Reading an antibody interface on UPF0102 protein H8696_03905, one variant at a time

The target is UPF0102 protein H8696_03905, a bacterial protein, and the sequence used here may be only one domain of it.

Target sequence: MSRMLKDVGDRGEALAAAYLESKGCRILARNFRTKMGELDIVAQEPGNRVVFVEVKTRRGNLYGSGAEAVTAAKQRHLLLAAEVFLSQRKLWDLPMRFDVVEITWRGDEPLIRHIENAFGA

The binder is an antibody Fv, with a heavy chain (HC) and a light chain (LC), each numbered sequentially from its first residue.

Starting design: VH: EVQLVESGGDLVKPGGSLKLSCAASGFTFSDYRMSWVRQTPDKRLEWVATIEHDGSETYYPDSVKGRFTISRDNAKNTLYLQMSSLKSEDSAMYYCARYRNKYTTYLAYWGQGTLVTVSA VL: DIVMTQSPSSLTVTAGEKVTMSCTSSQSLLEEEYDIQYLTWYQQKPGQPPKVLIYWAYLQGSGVPDRFTGSGSGTDFTLTISSVQAEDLAVYYCQNTFSYPFTFGGGTKLELK

Computed backbone of the complex, before any changes:
């Protein structure tokens, strides 16, 4: 029932999580909310790196030169939210990275574009 | 893993000059803001200078502005503090320190310090 | 400049006791857009450089035991050690990390009976 009622964003996030799991990542959190912002997906690679993933969902043929740039303001929100996550889970000492997973829907067919290290700390 | 090693502390006369160095290893030096913090003999801590990761901006308190210059050589992974017109109140242990990242403004890693004594 | 005032200047306690110490700033350290209290606590043991304990007033730094907690907001902040241990003998400093200059408090020295 929830899949039938979810909007385009919810379908995209679930697909991004499954994609990351297929690459060997463990999903640590989804929709982690802080006063600074929300982390869409927090994943951990087999080598222990913590990856903070922003999910972007689009429809149609239109695509950019990769993920749309995460604005400087959004980057700040994500970095601050990541710091809260790392402190609460006691993961400060692990390497981290910020990625974008872009999902383009052509009807029911998704095209996944994973941009590793989309912006730096 | 993260290592910061200061050097160049010495005994100098008032009015003299001294250049401190801090060798950094275990991290990508050019990604991080760096600071100098000093501890005077009475154990008070004073922030002395901060430099942005690329050297584009530097910051100082009024007590050292115009006399001290923080700089960095990202190719050599080295932070510097050029001190001039030294005064007795500049006598302190000088620590090299690294911020955690560009938004968390606390000093996550500190070196062991290098001692500067300004005495006639 | 933001003046940081710590009290008491020293404490003598028995192992296992709860300890609180105070840090007061002359201006608010609250960044209202993100609700961040830019107050940092450091511990300095004899012969060692300072080590971060608490940042943003309440977040624990790496490797910091759970007995250390920070609280407070605006201009009034508290560091609490729920059950003091021998290795906690140190001087504790607070620091304004809200705006330059990043001023420190005068420190609170913790001693064990």
């Amino acid at each position: 029932m929830s899949r039938m009622l979810k909007d385009v964003g919810d379908r995209g996030e679930a697909l991004a999580a499954a994609y990351l799991e297929s690459k060997g990542c463990r999903i640590l959190a989804r929709n982690f909310r802080t006063k600074m912002g929300e982390l869409d997906i927090v994943a951990q690679e087999p080598g222990n790196r913590v990856v903070f993933v922003e999910v972007k969902t689009r429809r149609g043929n239109l695509y950019g030169s990769g993920a749309e740039a995460v604005t400087a303001a959004k980057q700040r929100h994500l970095l601050l939210a990541a710091e809260v996550f790392l402190s609460q889970r006691k993961l400060w000492d692990l390497p981290m990275r910020f990625d974008v997973v872009e999902i383009t829907w052509r009807g029911d067919e998704p095209l996944i574009r994973h941009i590793e290290n989309a912006f730096g700390a | 893993e993260v290592q910061l090693v200061e050097s160049g502390g010495d005994l100098v006369k008032p009015g003299g000059s001294l250049k401190l160095s801090c060798a950094a290893s275990g991290f990508t030096f050019s990604d991080y803001r760096m600071s100098w913090v000093r501890q005077t003999p009475d154990k008070r801590l004073e922030w002395v200078a901060t430099i942005e990761h690329d050297g584009s901006e530097t910051y100082y308190p009024d007590s050292v502005k115009g006399r001290f210059t923080i700089s960095r050589d990202n190719a050599k992974n080295t932070l510097y503090l050029q001190m001039s017109s030294l005064k007795s109140e500049d006598s302190a242990m000088y620590y090299c320190a690294r911020y955690r990242n560009k938004y968390t403004t606390y000093l996550a890693y500190w070196g062991q310090g290098t001692l500067v004594t300004v005495s006639a | 400049d933001i003046v940081m005032t710590q009290s008491p200047s020293s404490l003598t306690v028995t192992a296992g006791e709860k300890v609180t110490m105070s840090c007061t700033s002359s201006q608010s350290l609250l960044e209202e857009e993100y609700d961040i209290q830019y107050l940092t606590w450091y511990q300095q043991k004899p012969g060692q450089p300072p080590k971060v304990l608490i940042y943003w007033a309440y977040l624990q730094g790496s490797g910091v035991p759970d007995r250390f907690t920070g609280s407070g907001s605006g201009t009034d902040f508290t560091l609490t050690i729920s059950s003091v241990q021998a290795e906690d003998l140190a001087v504790y400093y607070c620091q304004n990390t809200f705006s330059y200059p990043f001023t420190f408090g005068g420190g609170t020295k913790l001693e064990l009976k």

The structures and the changes in binding described here are all computed by a model that scores predicted interfaces; none of them has been measured.

The first variant carries three edits to the starting design: D31N in CDR-H1 and T104V in CDR-H3 of the HC, and E31D in CDR-L1 of the LC. Together they are predicted to bind more tightly, so this variant becomes the incumbent. At the start, neither residue 31 has a steady contact with the target, while HC T104 packs against target E83. Afterwards HC N31 only grazes target A121, and HC V104 still rests on E83. The clearest change is at LC D31, which now forms a salt bridge with target R76. Elsewhere, LC Y55 gains a hydrogen bond to target W92, and the backbone of LC Q60 loses one to target S87. Pairing an acid with an arginine is sound chemistry and may account for part of the gain, but the three edits arrive together and cannot be given separate credit.

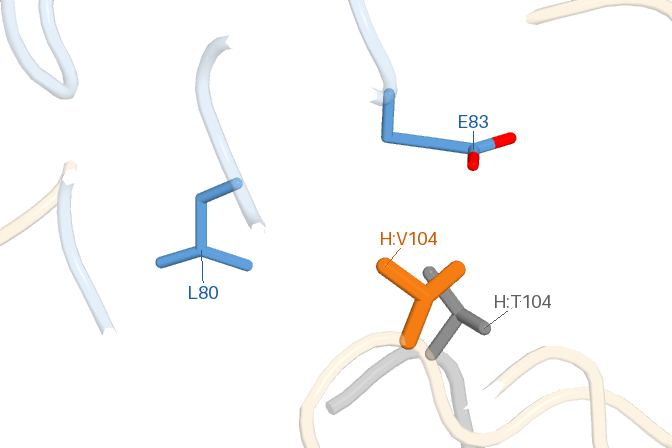
Close-up of HC T104V, with the old side chain in gray, the new one in orange and target residues L80 and E83 in blue. Only one of the repeated predictions is pictured each time, with dashes for its possible hydrogen bonds; the text counts only contacts that most of the models share.

Next comes a single edit in CDR-H3, HC N101L. It is predicted to boost binding by a large margin, and it is carried forward. In the incumbent, N101 makes only faint contact with target L79, E83, M96 and A121. Leucine in its place packs firmly on M96 and A121. The likely reason is polarity: methionine and alanine offer a nonpolar surface, which a greasy side chain suits better than an amide does. The gain comes despite two losses on the LC, where W56 no longer packs on target M36 and D66 gives up its salt bridge with target K90.

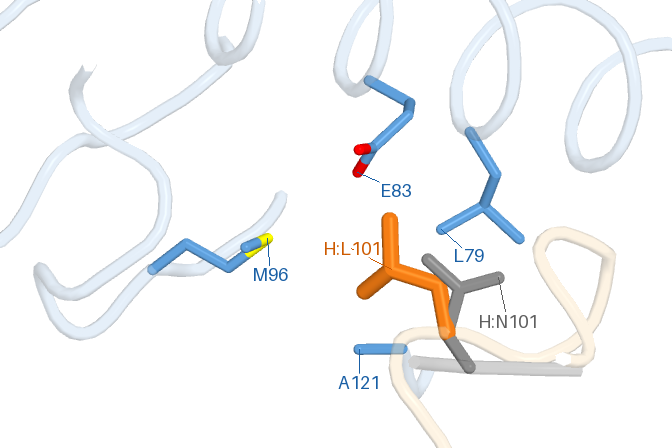
Close-up of HC N101L, with target residues L79, E83, M96 and A121.

In CDR-L1, LC I36 sits against target M36 and L80, two nonpolar residues. The edit here is I36V. The calculation disfavors it, and the incumbent stays. Valine keeps its packing on L80 but loses M36. Other contacts fade too: HC L101 with target A121, HC Y103 with target L80, and LC Y34 with target M36. A new hydrogen bond from LC Y38 to target R76 does not make up the difference. Valine has the right polarity but is smaller than isoleucine, so it probably fills the space less well.

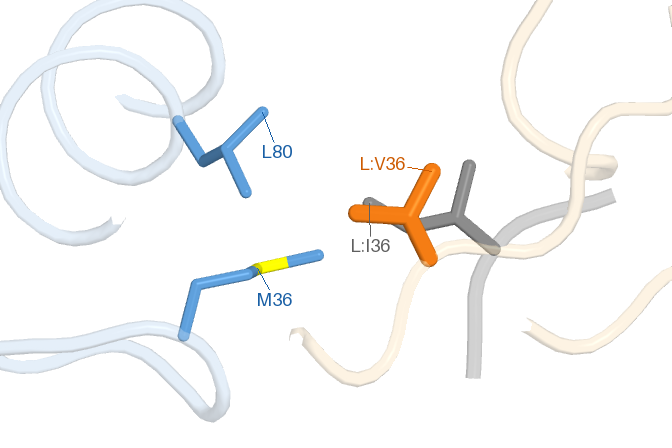
Close-up of LC I36V, with target residues M36 and L80.

HC Y103, in CDR-H3, lies across target R76, L79 and L80. The edit Y103M is predicted to bind far more weakly, and it is dropped. Methionine still touches R76 and L79 but loses L80. The salt bridge between LC D31 and target R76 also disappears, as does the packing of HC L101 on A121 and of LC Y34 on M36. Some contacts appear in exchange, including a hydrogen bond from LC Y34 to R76, and packing of LC W56 on M36 and of LC L59 on S87. One plausible reading is that this spot uses both halves of tyrosine, the aromatic ring and the polar hydroxyl, and methionine has neither.

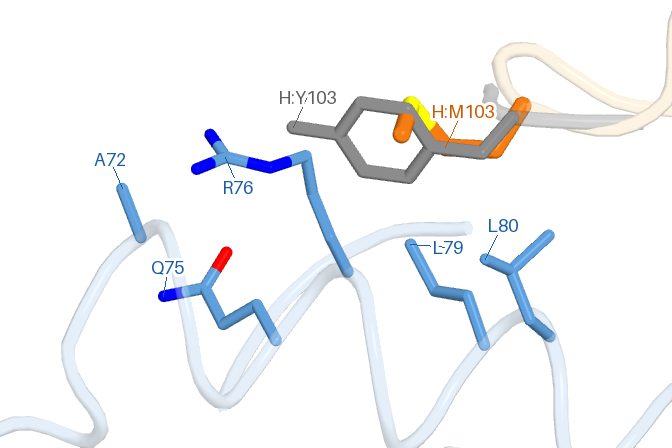
Close-up of HC Y103M, with target residues A72, Q75, R76, L79 and L80.

Another variant puts three edits on the incumbent: HC Y103W and HC Y109K, both in CDR-H3, and LC I36Y in CDR-L1. The calculation strongly disfavors the set, and the incumbent is unchanged. Tryptophan at HC 103 packs on target Q75, R76 and L79 but not on L80. At HC 109, tyrosine had a hydrogen bond to target D93, while lysine barely reaches that residue despite its opposite charge. LC Y36, for its part, keeps both of isoleucine's contacts and adds a hydrogen bond to R76. Nearby, HC L101 loses A121, and LC Y34 loses both its packing on M36 and its hydrogen bond to H77. The lost hydrogen bond to D93 may contribute, but the contacts cannot say which edit does the most harm.

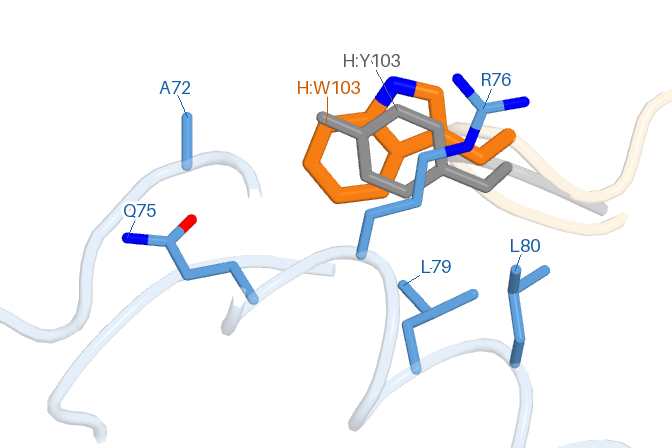
Close-up of HC Y103W, with target residues A72, Q75, R76, L79 and L80.

Three edits also make up the following variant: HC L101Q and HC Y103L in CDR-H3, with LC S62D in CDR-L2. It is predicted to bind far more weakly than the incumbent, which stays in place. HC Q101 only brushes M96 and A121, where leucine packed well. HC L103 still packs on R76, L79 and L80, so its contact list looks intact. LC S62 had a hydrogen bond to target D93, whereas aspartate there sets one negative charge near another. The backbone hydrogen bond between HC K102 and A121 is lost as well. A polar side chain on a nonpolar patch and an acid beside an acid are both poor matches, and either could be part of the cause, though the variant does not separate them.

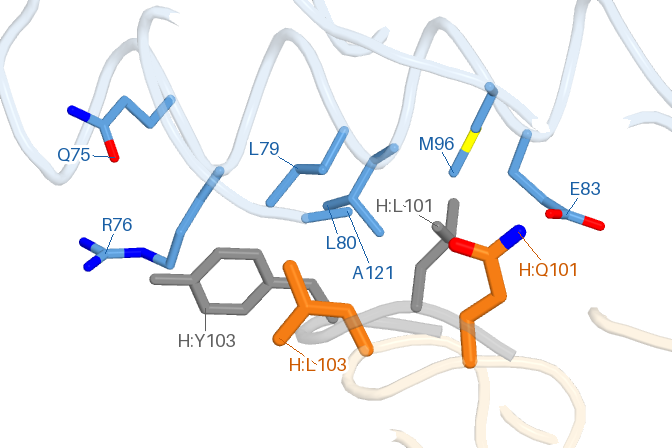
Close-up of HC Y103L and HC L101Q, with target residues Q75, R76, L79, L80, E83, M96 and A121.

Two residues at the margin of the interface are edited next, HC Y106I in CDR-H3 and LC E33T in CDR-L1. The pair is predicted to diminish binding, and it is not kept. In the incumbent, HC Y106 lightly touches target E83 and W92, and LC E33 lightly touches R76. After the edits, neither position has a steady contact. HC L101 also loses A121, and LC Y34 loses its hydrogen bond to H77, while LC W56 gains packing on M36. Threonine has no charge to offer R76, which may matter a little, but the two edits are not tested apart.

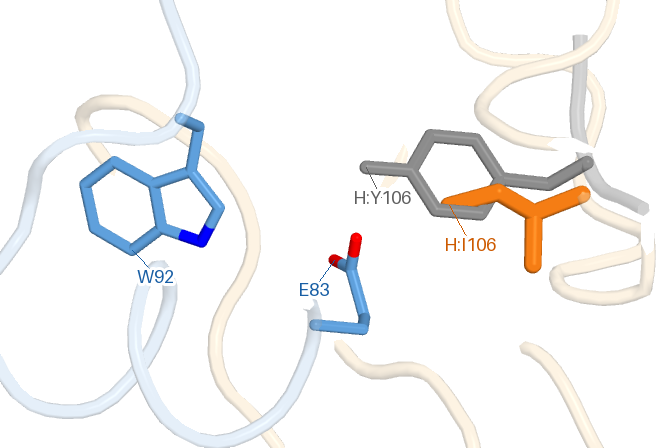
Close-up of HC Y106I, with target residues E83 and W92.

LC position 36 is tried again, now alone, with I36M. The model predicts much weaker binding, and the incumbent holds. This result is harder to read, because methionine packs on the same two target residues as isoleucine, M36 and L80. What changes lies next door: LC Y34 loses its packing on M36 and its hydrogen bond to H77, while LC Y38 gains a hydrogen bond to R76 and LC W56 gains packing on M36. The contacts at position 36 itself do not explain so large a drop.

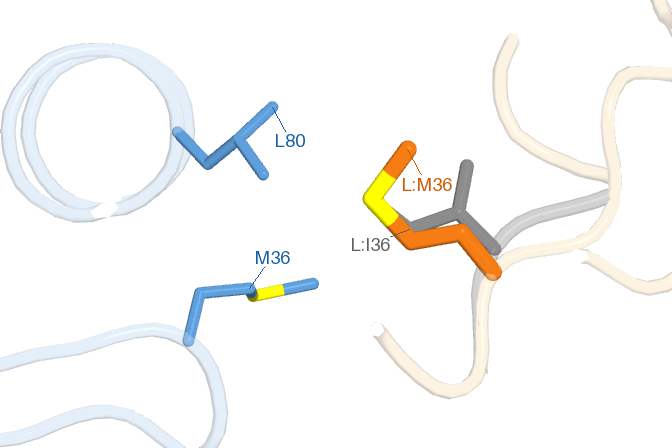
Close-up of LC I36M, with target residues M36 and L80.

In CDR-H2, HC H53 has no steady contact with the target. The edit is H53N. The calculation favors it, and this variant becomes the incumbent. Asparagine 53 itself only skims target G120. The larger change is at HC N31 in CDR-H1, which now forms a hydrogen bond to target N117, packs on G120 and shares a backbone hydrogen bond with A121. Asparagine is smaller than histidine, which might let the neighboring loop settle against this stretch of the target, although that is an inference.

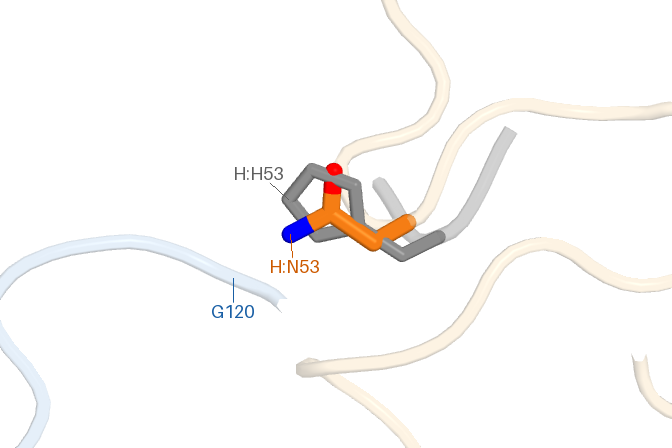
Close-up of HC H53N, with target residue G120.

Two LC tyrosines are then replaced together, Y34N in CDR-L1 and Y55N in the framework beside CDR-L2. This variant is predicted to bind far more weakly and goes no further. Y34 packs on target M36, R76, H77 and L80 and has a hydrogen bond to H77; asparagine keeps only M36 and L80. Y55 packs on target E83 and has a hydrogen bond to it, while asparagine hardly touches it. Asparagine is much smaller and has no aromatic ring, so the loss of contact is unsurprising, but the share owed to each position stays open.

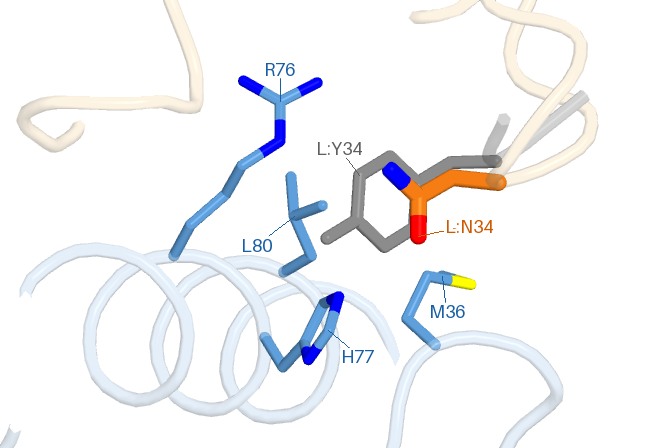
Close-up of LC Y34N, with target residues M36, R76, H77 and L80.

HC Y103 is edited once more, this time to lysine, Y103K. Binding is predicted to fall sharply, and the incumbent remains. Lysine drops the packing on R76, L79 and L80 and leaves only faint touches on L79 and A121. The new contacts of HC N31 with N117, G120 and A121 vanish too. A positive charge is a poor match for a site made of an arginine and two leucines, which probably explains much of the loss.

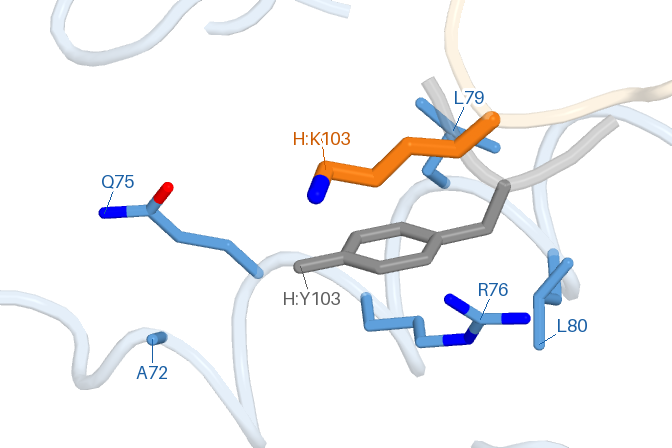
Close-up of HC Y103K, with target residues A72, Q75, R76, L79 and L80.

A paired variant follows, with HC Y99F in CDR-H3 and LC L59W in CDR-L2. It is predicted to bind more tightly, and both edits are carried forward. HC position 99 has no steady target contact before or after. LC L59 barely meets target S87, whereas tryptophan packs on both V84 and S87, and LC W56 regains its packing on M36. The larger aromatic side chain offers more surface to the helix, a likely source of the gain, though a contribution from Y99F cannot be excluded.

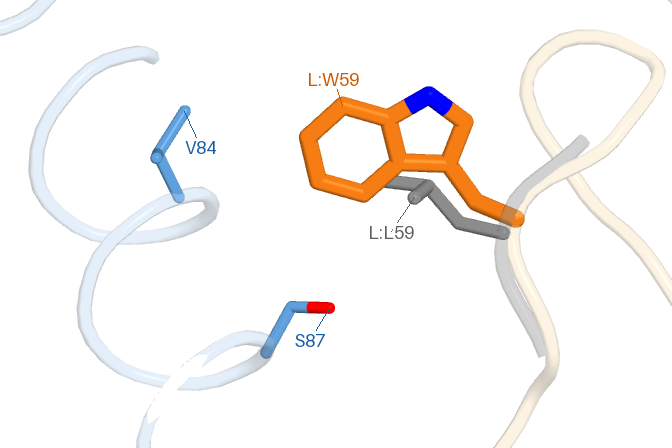
Close-up of LC L59W, with target residues V84 and S87.

LC Y34 returns on its own with Y34F, an edit that removes only the hydroxyl group. The calculation finds it about even with the incumbent, so it is not adopted. Phenylalanine packs on the same four residues, M36, R76, H77 and L80, and gives up the hydrogen bond to H77. The aromatic ring therefore seems to matter more here than that hydrogen bond does.

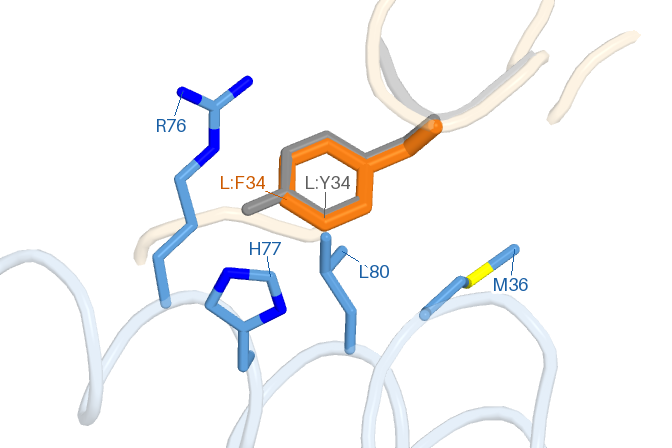
Close-up of LC Y34F, with target residues M36, R76, H77 and L80.

Also in CDR-L2, LC G61 lightly touches target W92. The edit is G61D. It is predicted to diminish binding greatly, and the incumbent stands. The model does not place the new aspartate with any certainty, so the contacts offer no firm explanation. Glycine has no side chain, and the added bulk and charge may simply be unwelcome.

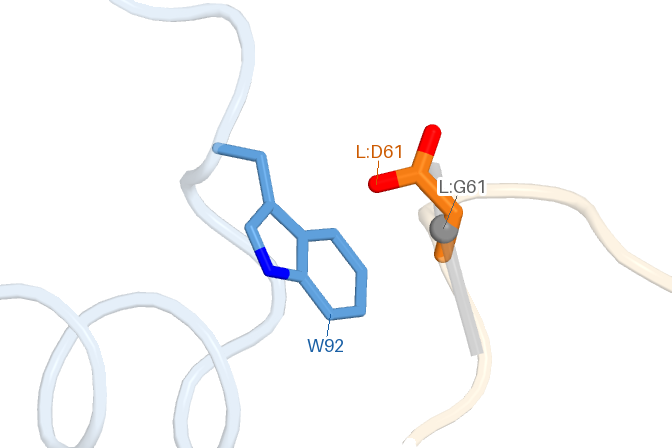
Close-up of LC G61D, with target residue W92.

The overall best design is thus the variant that brought in HC Y99F and LC L59W. It also carries HC D31N, H53N, N101L and T104V, and LC E31D, and it is predicted to bind far more tightly than the starting design.

Final design: VH: EVQLVESGGDLVKPGGSLKLSCAASGFTFSNYRMSWVRQTPDKRLEWVATIENDGSETYYPDSVKGRFTISRDNAKNTLYLQMSSLKSEDSAMYYCARFRLKYVTYLAYWGQGTLVTVSA VL: DIVMTQSPSSLTVTAGEKVTMSCTSSQSLLDEEYDIQYLTWYQQKPGQPPKVLIYWAYWQGSGVPDRFTGSGSGTDFTLTISSVQAEDLAVYYCQNTFSYPFTFGGGTKLELK

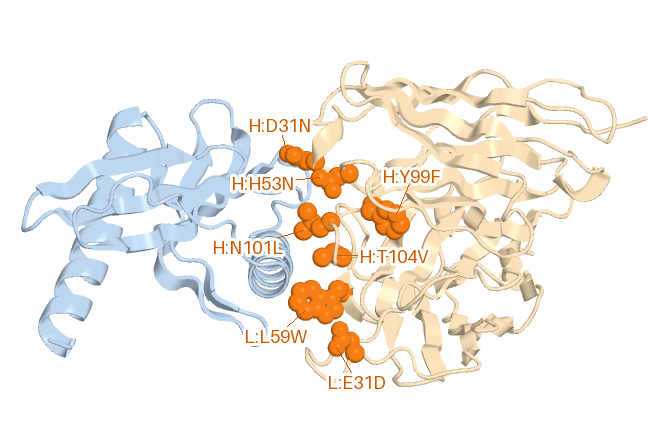
The whole final complex, with the target in pale blue, the binder in pale orange and the side chains that differ from the start shown as orange spheres.

What does this target want from a binder? The predictions favor a nonpolar center with polar contacts around it. HC 101 calls for a greasy side chain against M96 and A121: leucine in place of asparagine brought a large predicted gain, and glutamine appeared only in a disfavored set. HC 103 favors tyrosine over R76, L79 and L80. Methionine and lysine each fail there alone in the calculation, while tryptophan and leucine were tried only alongside other edits. LC 36 favors isoleucine, since valine and methionine are both disfavored even though they too are nonpolar. LC 34 wants an aromatic ring, and tyrosine and phenylalanine serve about equally well. LC 59 appears to reward a large aromatic residue over V84 and S87, with the caveat that its edit had company.

Around that center, charge and polarity should match. In the final model, HC R100 pairs with target E83, LC D31 with R76 and LC D35 with K35, while HC N31 bonds to N117. The first two acidic or basic partners on the target sit close to the nonpolar center, so a misplaced charge is a real risk: the predictions advise against lysine at HC 103 and, more tentatively, an acid at LC 62 near D93. They also favor leaving the glycine at LC 61 alone, and checking the neighbors of any edit, because contacts often shift some distance from the residue that changed.